The target is a DUF5067 domain-containing protein from Bifidobacterium.

Target sequence: MDSGNYHIKLVSVTKSSNDYEGKPTAILTYELTNKKNENSNFMDVDIQAFQNGHELDTAIYMDQPEGYDAESSTQTIQPGASKTVTVGYVLEDEISPVSIEASGTLDMSDAKVTGEFSLQ

Starting binder sequence: SQKRRMFMVEVKLGDFTAKVLIELIEKGKKKIALIVAAGSPPEELAEEIVNKIIDAALEIAEENDFKPEKMIMETKDEDLKKLFEKILAKR

Backbone model:
Amino acid sequence: MDSGNYHIKLVSVTKSSNDYEGKPTAILTYELTNKKNENSNFMDVDIQAFQNGHELDTAIYMDQPEGYDAESSTQTIQPGASKTVTVGYVLEDEISPVSIEASGTLDMSDAKVTGEFSLQ
Amino acid sequence: SQKRRMFMVEVKLGDFTAKVLIELIEKGKKKIALIVAAGSPPEELAEEIVNKIIDAALEIAEENDFKPEKMIMETKDEDLKKLFEKILAKR
């Protein structure tokens, strides 16, 4: 689904290792394509995760779990290029589905990419 | 709930430049400075680069009136992570 400046494809949300405090987490994986004619900016994409209507905090890991790349969200990509982005989230519980809302931060269209993912 | 501010920073030593992301994170009462680093510095520069990265993170924290209780480096380079922890413990 396109936000005008970016194409965002939500791929998966899967349980992962605990955060630095021992709290359960899940990793969102999404694909980002830069549709601008200039390099991407790390502040141009807004991702929010929810459980039970409550926004989840991003995870901080002492040891990065498999399939997680902390740098991925901020890597610059050239016009027309794509990358895989991973973001960890601290779960409220390990049962409820995770809702994702993604959009371009400065995109004047109201386009939102949404998805709901089961942890079961 | 979490509040987070992000800063993209370049740390330079000679011809080598490290690009790191520094995050000032507030989780309730906890204040954390998170350093996200990719790649590995040349071994001969590693200690000095890590010190410069820590200095940059503390400078950014001070400029934002933010006193971190903990500083964490997220990196895939386990040797760099151990070096970071060793240097941080000395400071």

All structures and effects described here are computer predictions, not measurements.

## Mutant 1

What do the binder swaps K30E, A38H, K76E and K81Y do to the predicted strength of the complex? They weaken it sharply, leaving no reliable pose. In the starting design, Lys30 and Lys81 form salt bridges with target Glu21 and Asp63, and Lys76 rests against target Asp69. Removing three positive charges beside these acids, and adding two negative ones, is a plausible cause.

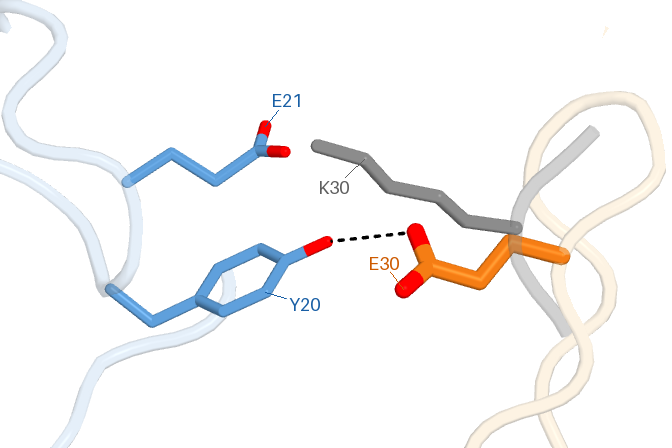
K30E beside target Tyr20 and Glu21, with the old side chain gray, the new one orange and target residues blue. Only one of the repeated predictions is pictured each time, with dashes for its possible hydrogen bonds; the discussion ignores those that don't recur across predictions.

## Mutant 2

Do Q2K, K27S and E74Q leave predicted binding unchanged? No, it goes down, and the binder's placement becomes uncertain. In the starting design, Gln2 hydrogen-bonds to target Asp57 and Thr58, Lys27 pairs with target Asp19, and Glu74 hydrogen-bonds to target Tyr61 and Tyr68. Disturbing any of these could explain the drop.

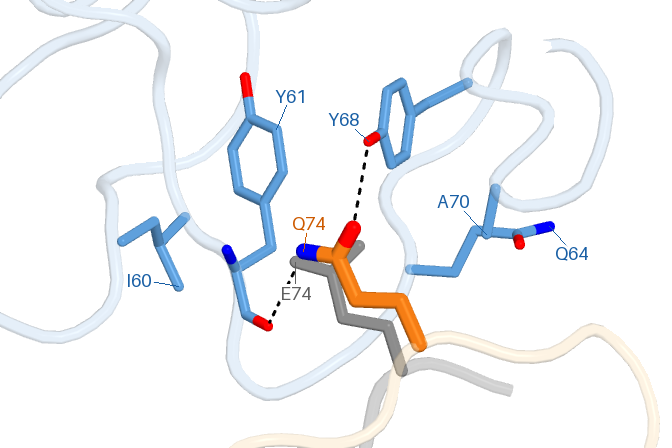
E74Q near target Tyr61, Gln64, Tyr68 and Ala70.

## Mutant 3

Is a mutant with K27D, K70M and E74Q predicted to outperform the starting design? Yes, by a wide margin, and it becomes the current lead.

On the binder's second strand, Asp27 gives up lysine's salt bridge to target Asp19, but hydrogen-bonds to target Tyr20 and packs against both Tyr20 and Ile60. On the fourth strand, Met70 also reaches Tyr20, where lysine had no steady contact. Gln74 keeps the bond to the target's Tyr61 backbone, loses the one to Tyr68 and now meets Gln64.

Better packing around Tyr20 may outweigh placing Asp27 near the target's acidic Glu21 and Asp57. Since E74Q also appears in mutant 2, it does not guarantee a gain.

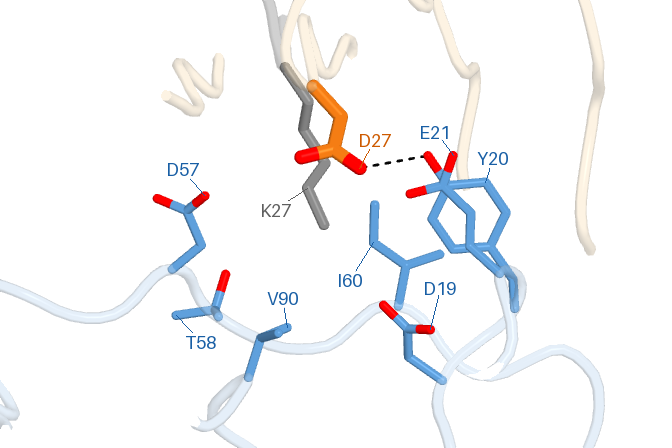
K27D among target Asp19, Tyr20, Glu21, Asp57 and Ile60.

## Mutant 4

Should we expect gain, loss or no change from Q2I, M8V, D27W and K30N? A large loss, with no dependable docking. Isoleucine lacks Gln2's hydrogen-bonding side chain, asparagine cannot keep Lys30's salt bridge to target Glu21, and tryptophan may crowd the space by target Tyr20. Met8 has no steady contact to lose.

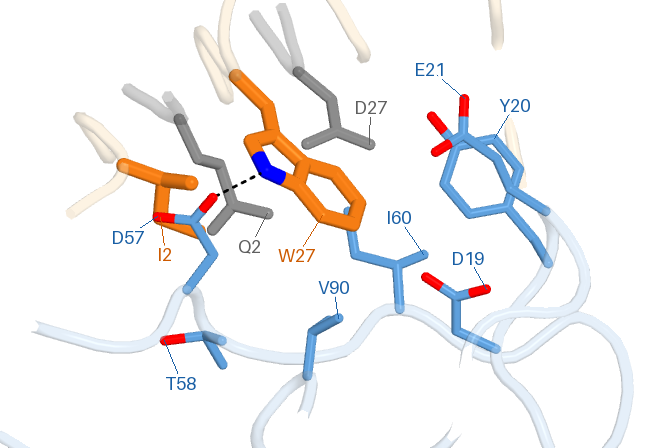
D27W and Q2I near target Tyr20, Asp57, Thr58 and Ile60.

## Mutant 5

Are M6W, D27L, M70V and Q74L expected to enhance or reduce affinity? To reduce it greatly, and no clear arrangement emerges. Leucine side chains cannot make the hydrogen bonds from Asp27 and Gln74 to target Tyr20 and Tyr61. Valine may fall short of Tyr20, while tryptophan may be too bulky against target Phe42.

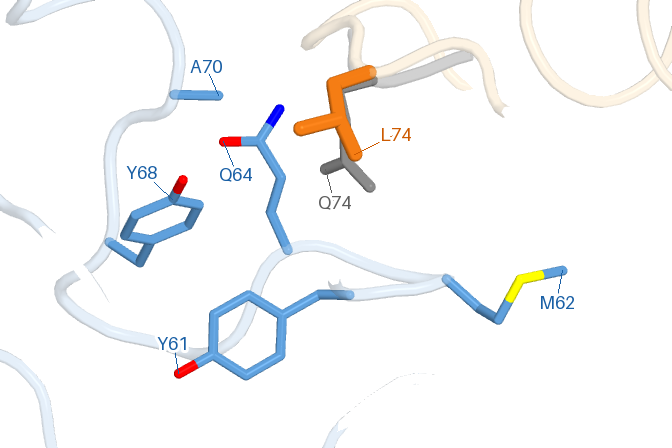
Q74L beside target Tyr61, Gln64 and Ala70.

## Mutant 6

Could D27S, A38G and K76N weaken the interaction? Probably not: predicted binding stays similar, and the current lead stands. Ser27 loses the contacts with target Tyr20 and Ile60, while position 38 still only grazes the target. In a binder loop, Asn76 trades a salt bridge with target Asp69 for hydrogen bonds to Asp69, Ala70 and Glu71. These may offset the losses, and Asp27 is evidently replaceable in this combination.

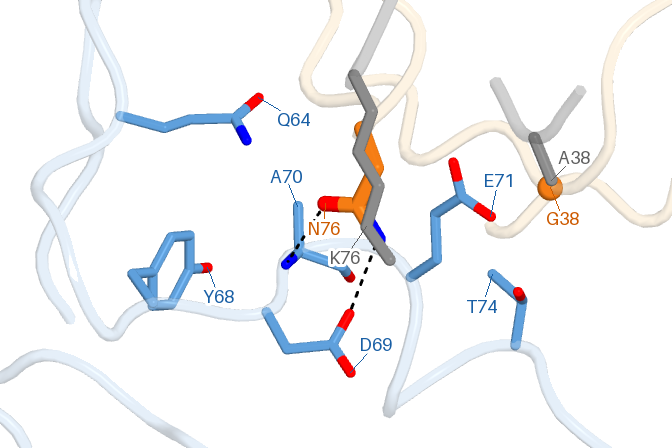
K76N and A38G near target Asp69, Ala70, Glu71 and Thr74.

## Mutant 7

How do R4Q, M70I, I72F and K76T affect the modelled strength of the complex? It falls steeply, and the binder has no settled position. In the current lead, Arg4 hydrogen-bonds to target Thr58 and Ala59, and Lys76 pairs with target Asp69. Shorter, neutral replacements may miss these partners, while the other swaps reshape side chains that meet target Tyr20 and Met62.

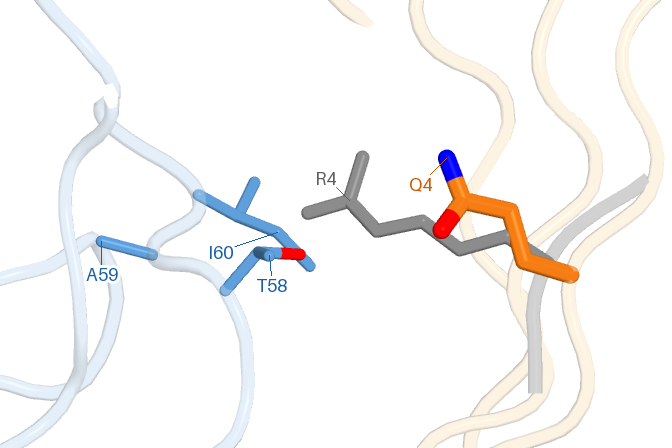
R4Q, laid onto the current lead's pose, near target Thr58 and Ala59.

## Mutant 8

Does predicted binding hold steady with Q2A, I25T and Q74R? No, it drops far, without a trustworthy pose. Alanine removes Gln2's side-chain bonding to target Thr58, and threonine offers target Ile60 less nonpolar surface than Ile25 does. Arginine may be too long to copy Gln74's bond to the target backbone.

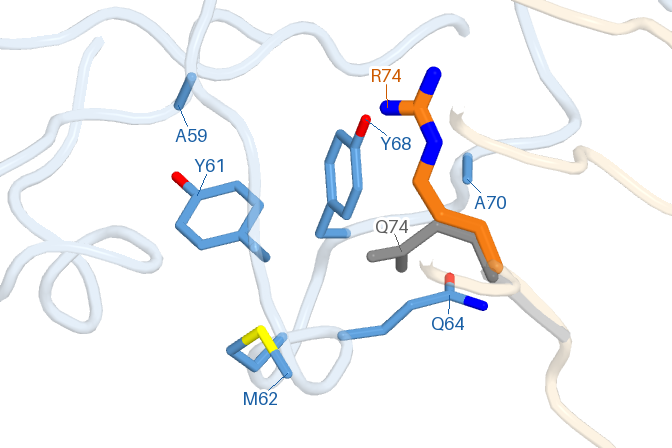
Q74R, laid onto the current lead's pose, near target Tyr61, Gln64 and Ala70.

## Mutant 9

Does a mutant with D27Y, A37R and K76H beat the current lead in predicted binding? No, it falls far behind. Tyr27 still touches target Tyr20, but without the hydrogen bond or the contact with target Ile60. His76 finds target Gln64 and Tyr68 but loses the Asp69 salt bridge, and Arg37 hardly reaches the target. The binder shifts, perhaps to accommodate the ring at 27.

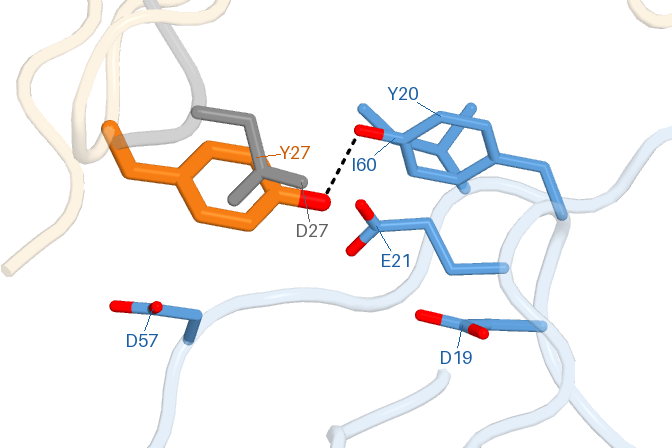
D27Y beside target Tyr20, Glu21 and Ile60.

## Mutant 10

Is the forecast for I25L, A38E, I72F and T75A a gain, a loss or no change? A heavy loss. Leu25 still meets target Ile60, and Phe72 extends its packing from target Met62 to Tyr20 and Ile60. However, Glu38 sits against the like-charged target Glu71, Ala75 loses a backbone bond to target Gln64, and Asp27 stops packing on Tyr20. These costs may outweigh the added contact.

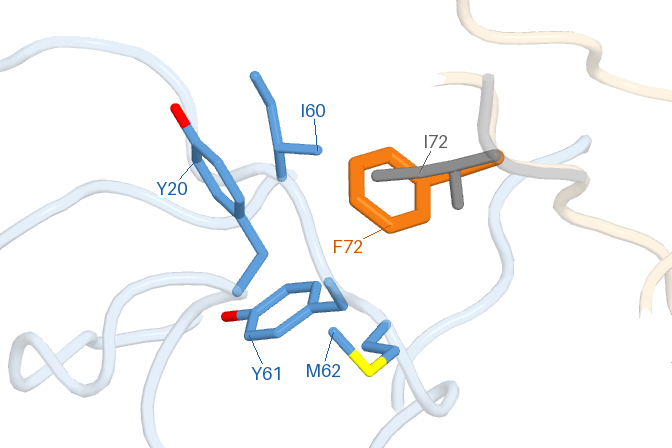
I72F among target Tyr20, Ile60 and Met62.

## Mutant 11

Should R4Q, M8P, G39L and K76R raise or lower predicted affinity? They lower it. Gln4 loses the hydrogen bonds to target Thr58 and Ala59, and Arg76, though still positive, fails to keep the salt bridge to target Asp69. Asp27 also stops packing against the target. Pro8 and Leu39 make no steady contact, although proline could disrupt the binder's first strand.

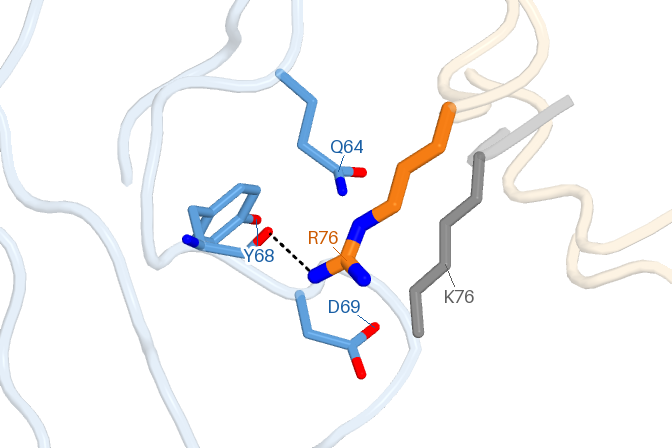
K76R near target Gln64, Tyr68 and Asp69.

## Mutant 12

Could L21E, I25F, K30R and A38L weaken the complex? Yes, severely, according to a prediction that yields no firm pose. Leu21 and Ala38 only brush the target, whereas Ile25 packs on target Ile60 and Lys30 on target Tyr20 and Glu21. Bulkier residues may fit those two sites poorly, even though arginine keeps the charge.

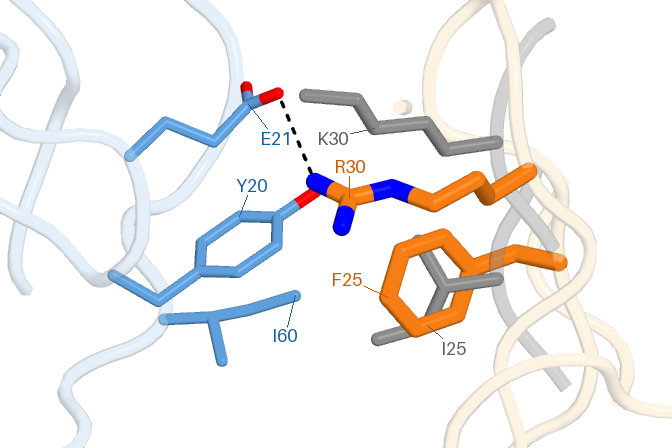
K30R and I25F near target Tyr20, Glu21 and Ile60.

## Mutant 13

What do M6F, A18I, E59K and K67D do to the computed strength of the complex? They strengthen it, and this mutant becomes the current lead. On the binder's first strand, Phe6 takes over methionine's packing against target Phe42, and pairing two aromatic rings may improve the fit. The other three positions have no steady target contact before or after, but could act through the binder's fold, so M6F cannot take sole credit.

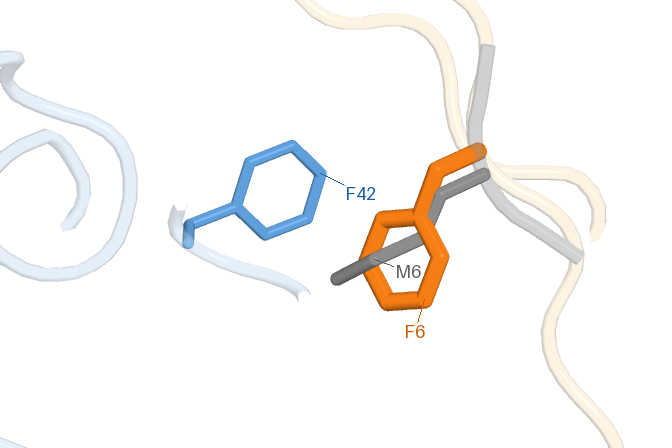
M6F against target Phe42.

## Mutant 14

Do I25L, I32V, V36R and T75S leave expected binding as it is? No, it plunges, and the docking is unresolved. The first two swaps alter packing against target Ile60 and Tyr20, and the last changes a residue whose backbone bonds to target Gln64. Arginine could pair with target Glu71, but may not fit where compact Val36 meets Ala70 and Glu71.

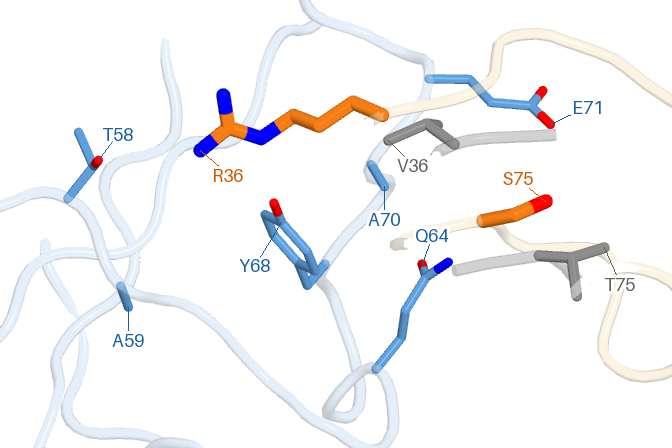
V36R and T75S near target Gln64, Ala70 and Glu71.

## Mutant 15

Are Q2R, I32L and I72V predicted to improve on the current lead? No, they do much worse. Each new residue keeps its predecessor's partners, and Arg2 adds target Ile60. Yet binder Asp27 and Met70 both lose their packing on target Tyr20, and Asp27 also leaves Ile60. Swaps can apparently preserve their own contacts while loosening others.

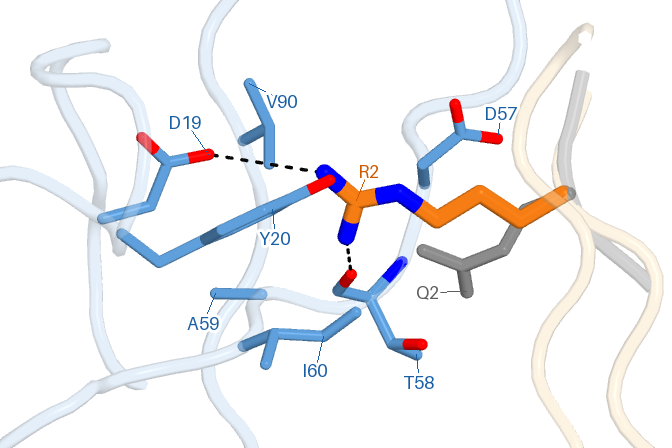
Q2R near target Asp57, Thr58 and Ile60.

## Mutant 16

Do R4A, G39V and K81R bring a predicted gain, a loss or neither? A large loss. Ala4 no longer reaches target Thr58, and Val39 makes no steady contact. On the binder's second helix, Arg81 gains a salt bridge to target Asp63 but loses lysine's bond to the Met62 backbone. Asp27 also lets go of target Tyr20 and Ile60, which may contribute to the decline.

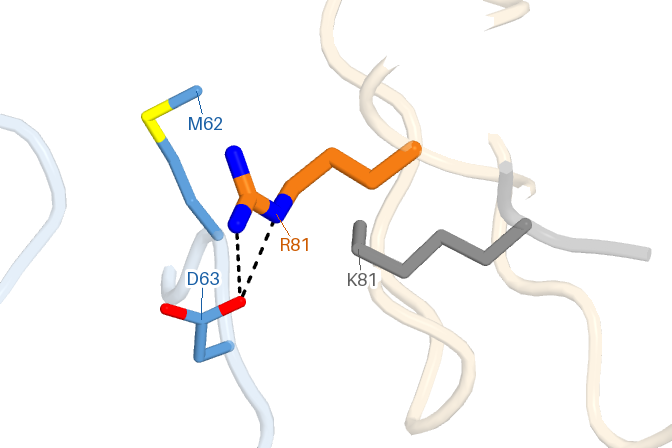
K81R beside target Met62 and Asp63.

## Mutant 17

Are F6E, M70K and K81N likely to enhance or reduce affinity? The prediction is a steep reduction, with no convincing pose. Charged residues replace the nonpolar ones facing target Phe42 and Tyr20, probably spoiling both contacts. Asparagine may also be too short to reach the target's Met62 backbone.

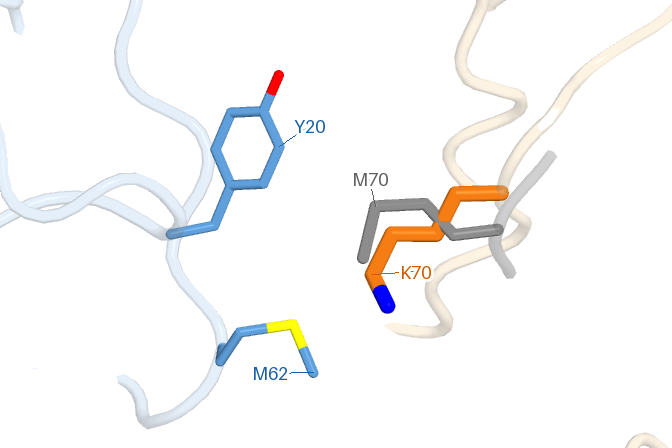
M70K near target Tyr20 and Met62.

## Mutant 18

Might S1A, I32N and K81P weaken binding? Yes, they are expected to weaken it greatly, and the binder's position is left in doubt. Ser1 scarcely meets the target, so the other swaps are likelier causes. Asn32 puts a polar group where isoleucine packs on target Tyr20, while Pro81 removes the amine that bonds to target Met62 and may distort its own helix.

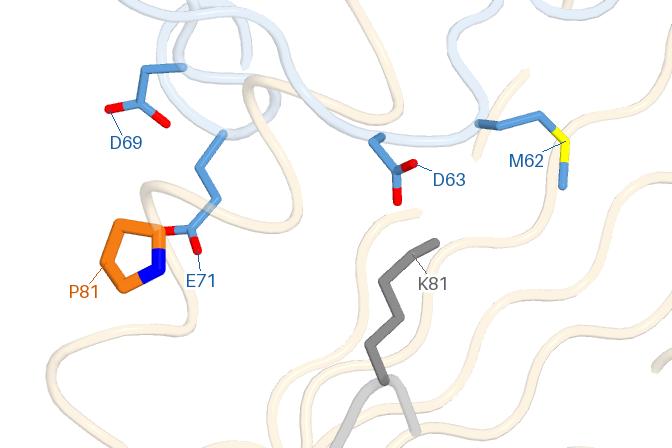
K81P, laid onto the current lead's pose, near target Met62 and Asp63.

## What the target wants

The best design is mutant 13, which carries K27D, K70M and E74Q together with M6F, A18I, E59K and K67D. Its interface is confidently modelled, and its predicted binding is far better than the starting design's.

Final binder sequence: SQKRRFFMVEVKLGDFTIKVLIELIEDGKKKIALIVAAGSPPEELAEEIVNKIIDAALKIAEENDFDPEMMIMQTKDEDLKKLFEKILAKR

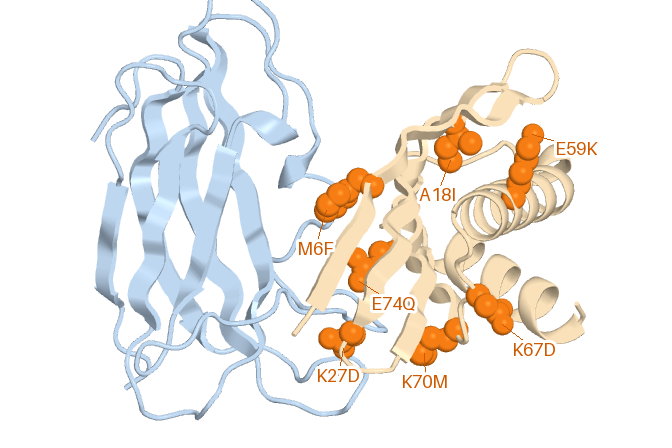
The final complex, with the target pale blue, the binder pale orange and side chains that differ from the start as orange spheres.

Because swaps always come in groups, preferences at single positions are inferences. The predictions favor close packing around target Tyr20, supplied by binder Asp27, Lys30, Ile32 and Met70. They also favor nonpolar side chains at binder Phe6, Ile25, Val36 and Ile72, facing target Phe42, Ile60, Ala70 and Met62 respectively.

For polar contacts, they favor Gln2 and Arg4 near target Thr58, and Gln74, Thr75 and Lys81 bonding to target Tyr61, Gln64 and Met62. Binder Lys30 and Lys76 complement target Glu21 and Asp69. Position 27 appears to suit a small polar residue, with serine tolerated when accompanied by Gly38 and Asn76.

The predictions disfavor bulky residues at binder position 27, acids at 30, 38 or 76, and charges at 6 or 70. Even conservative replacements of Ile25, Ile32 and Ile72 occur only in poorer mutants, so added contact should not come at the cost of the fit around target Tyr20 and Ile60.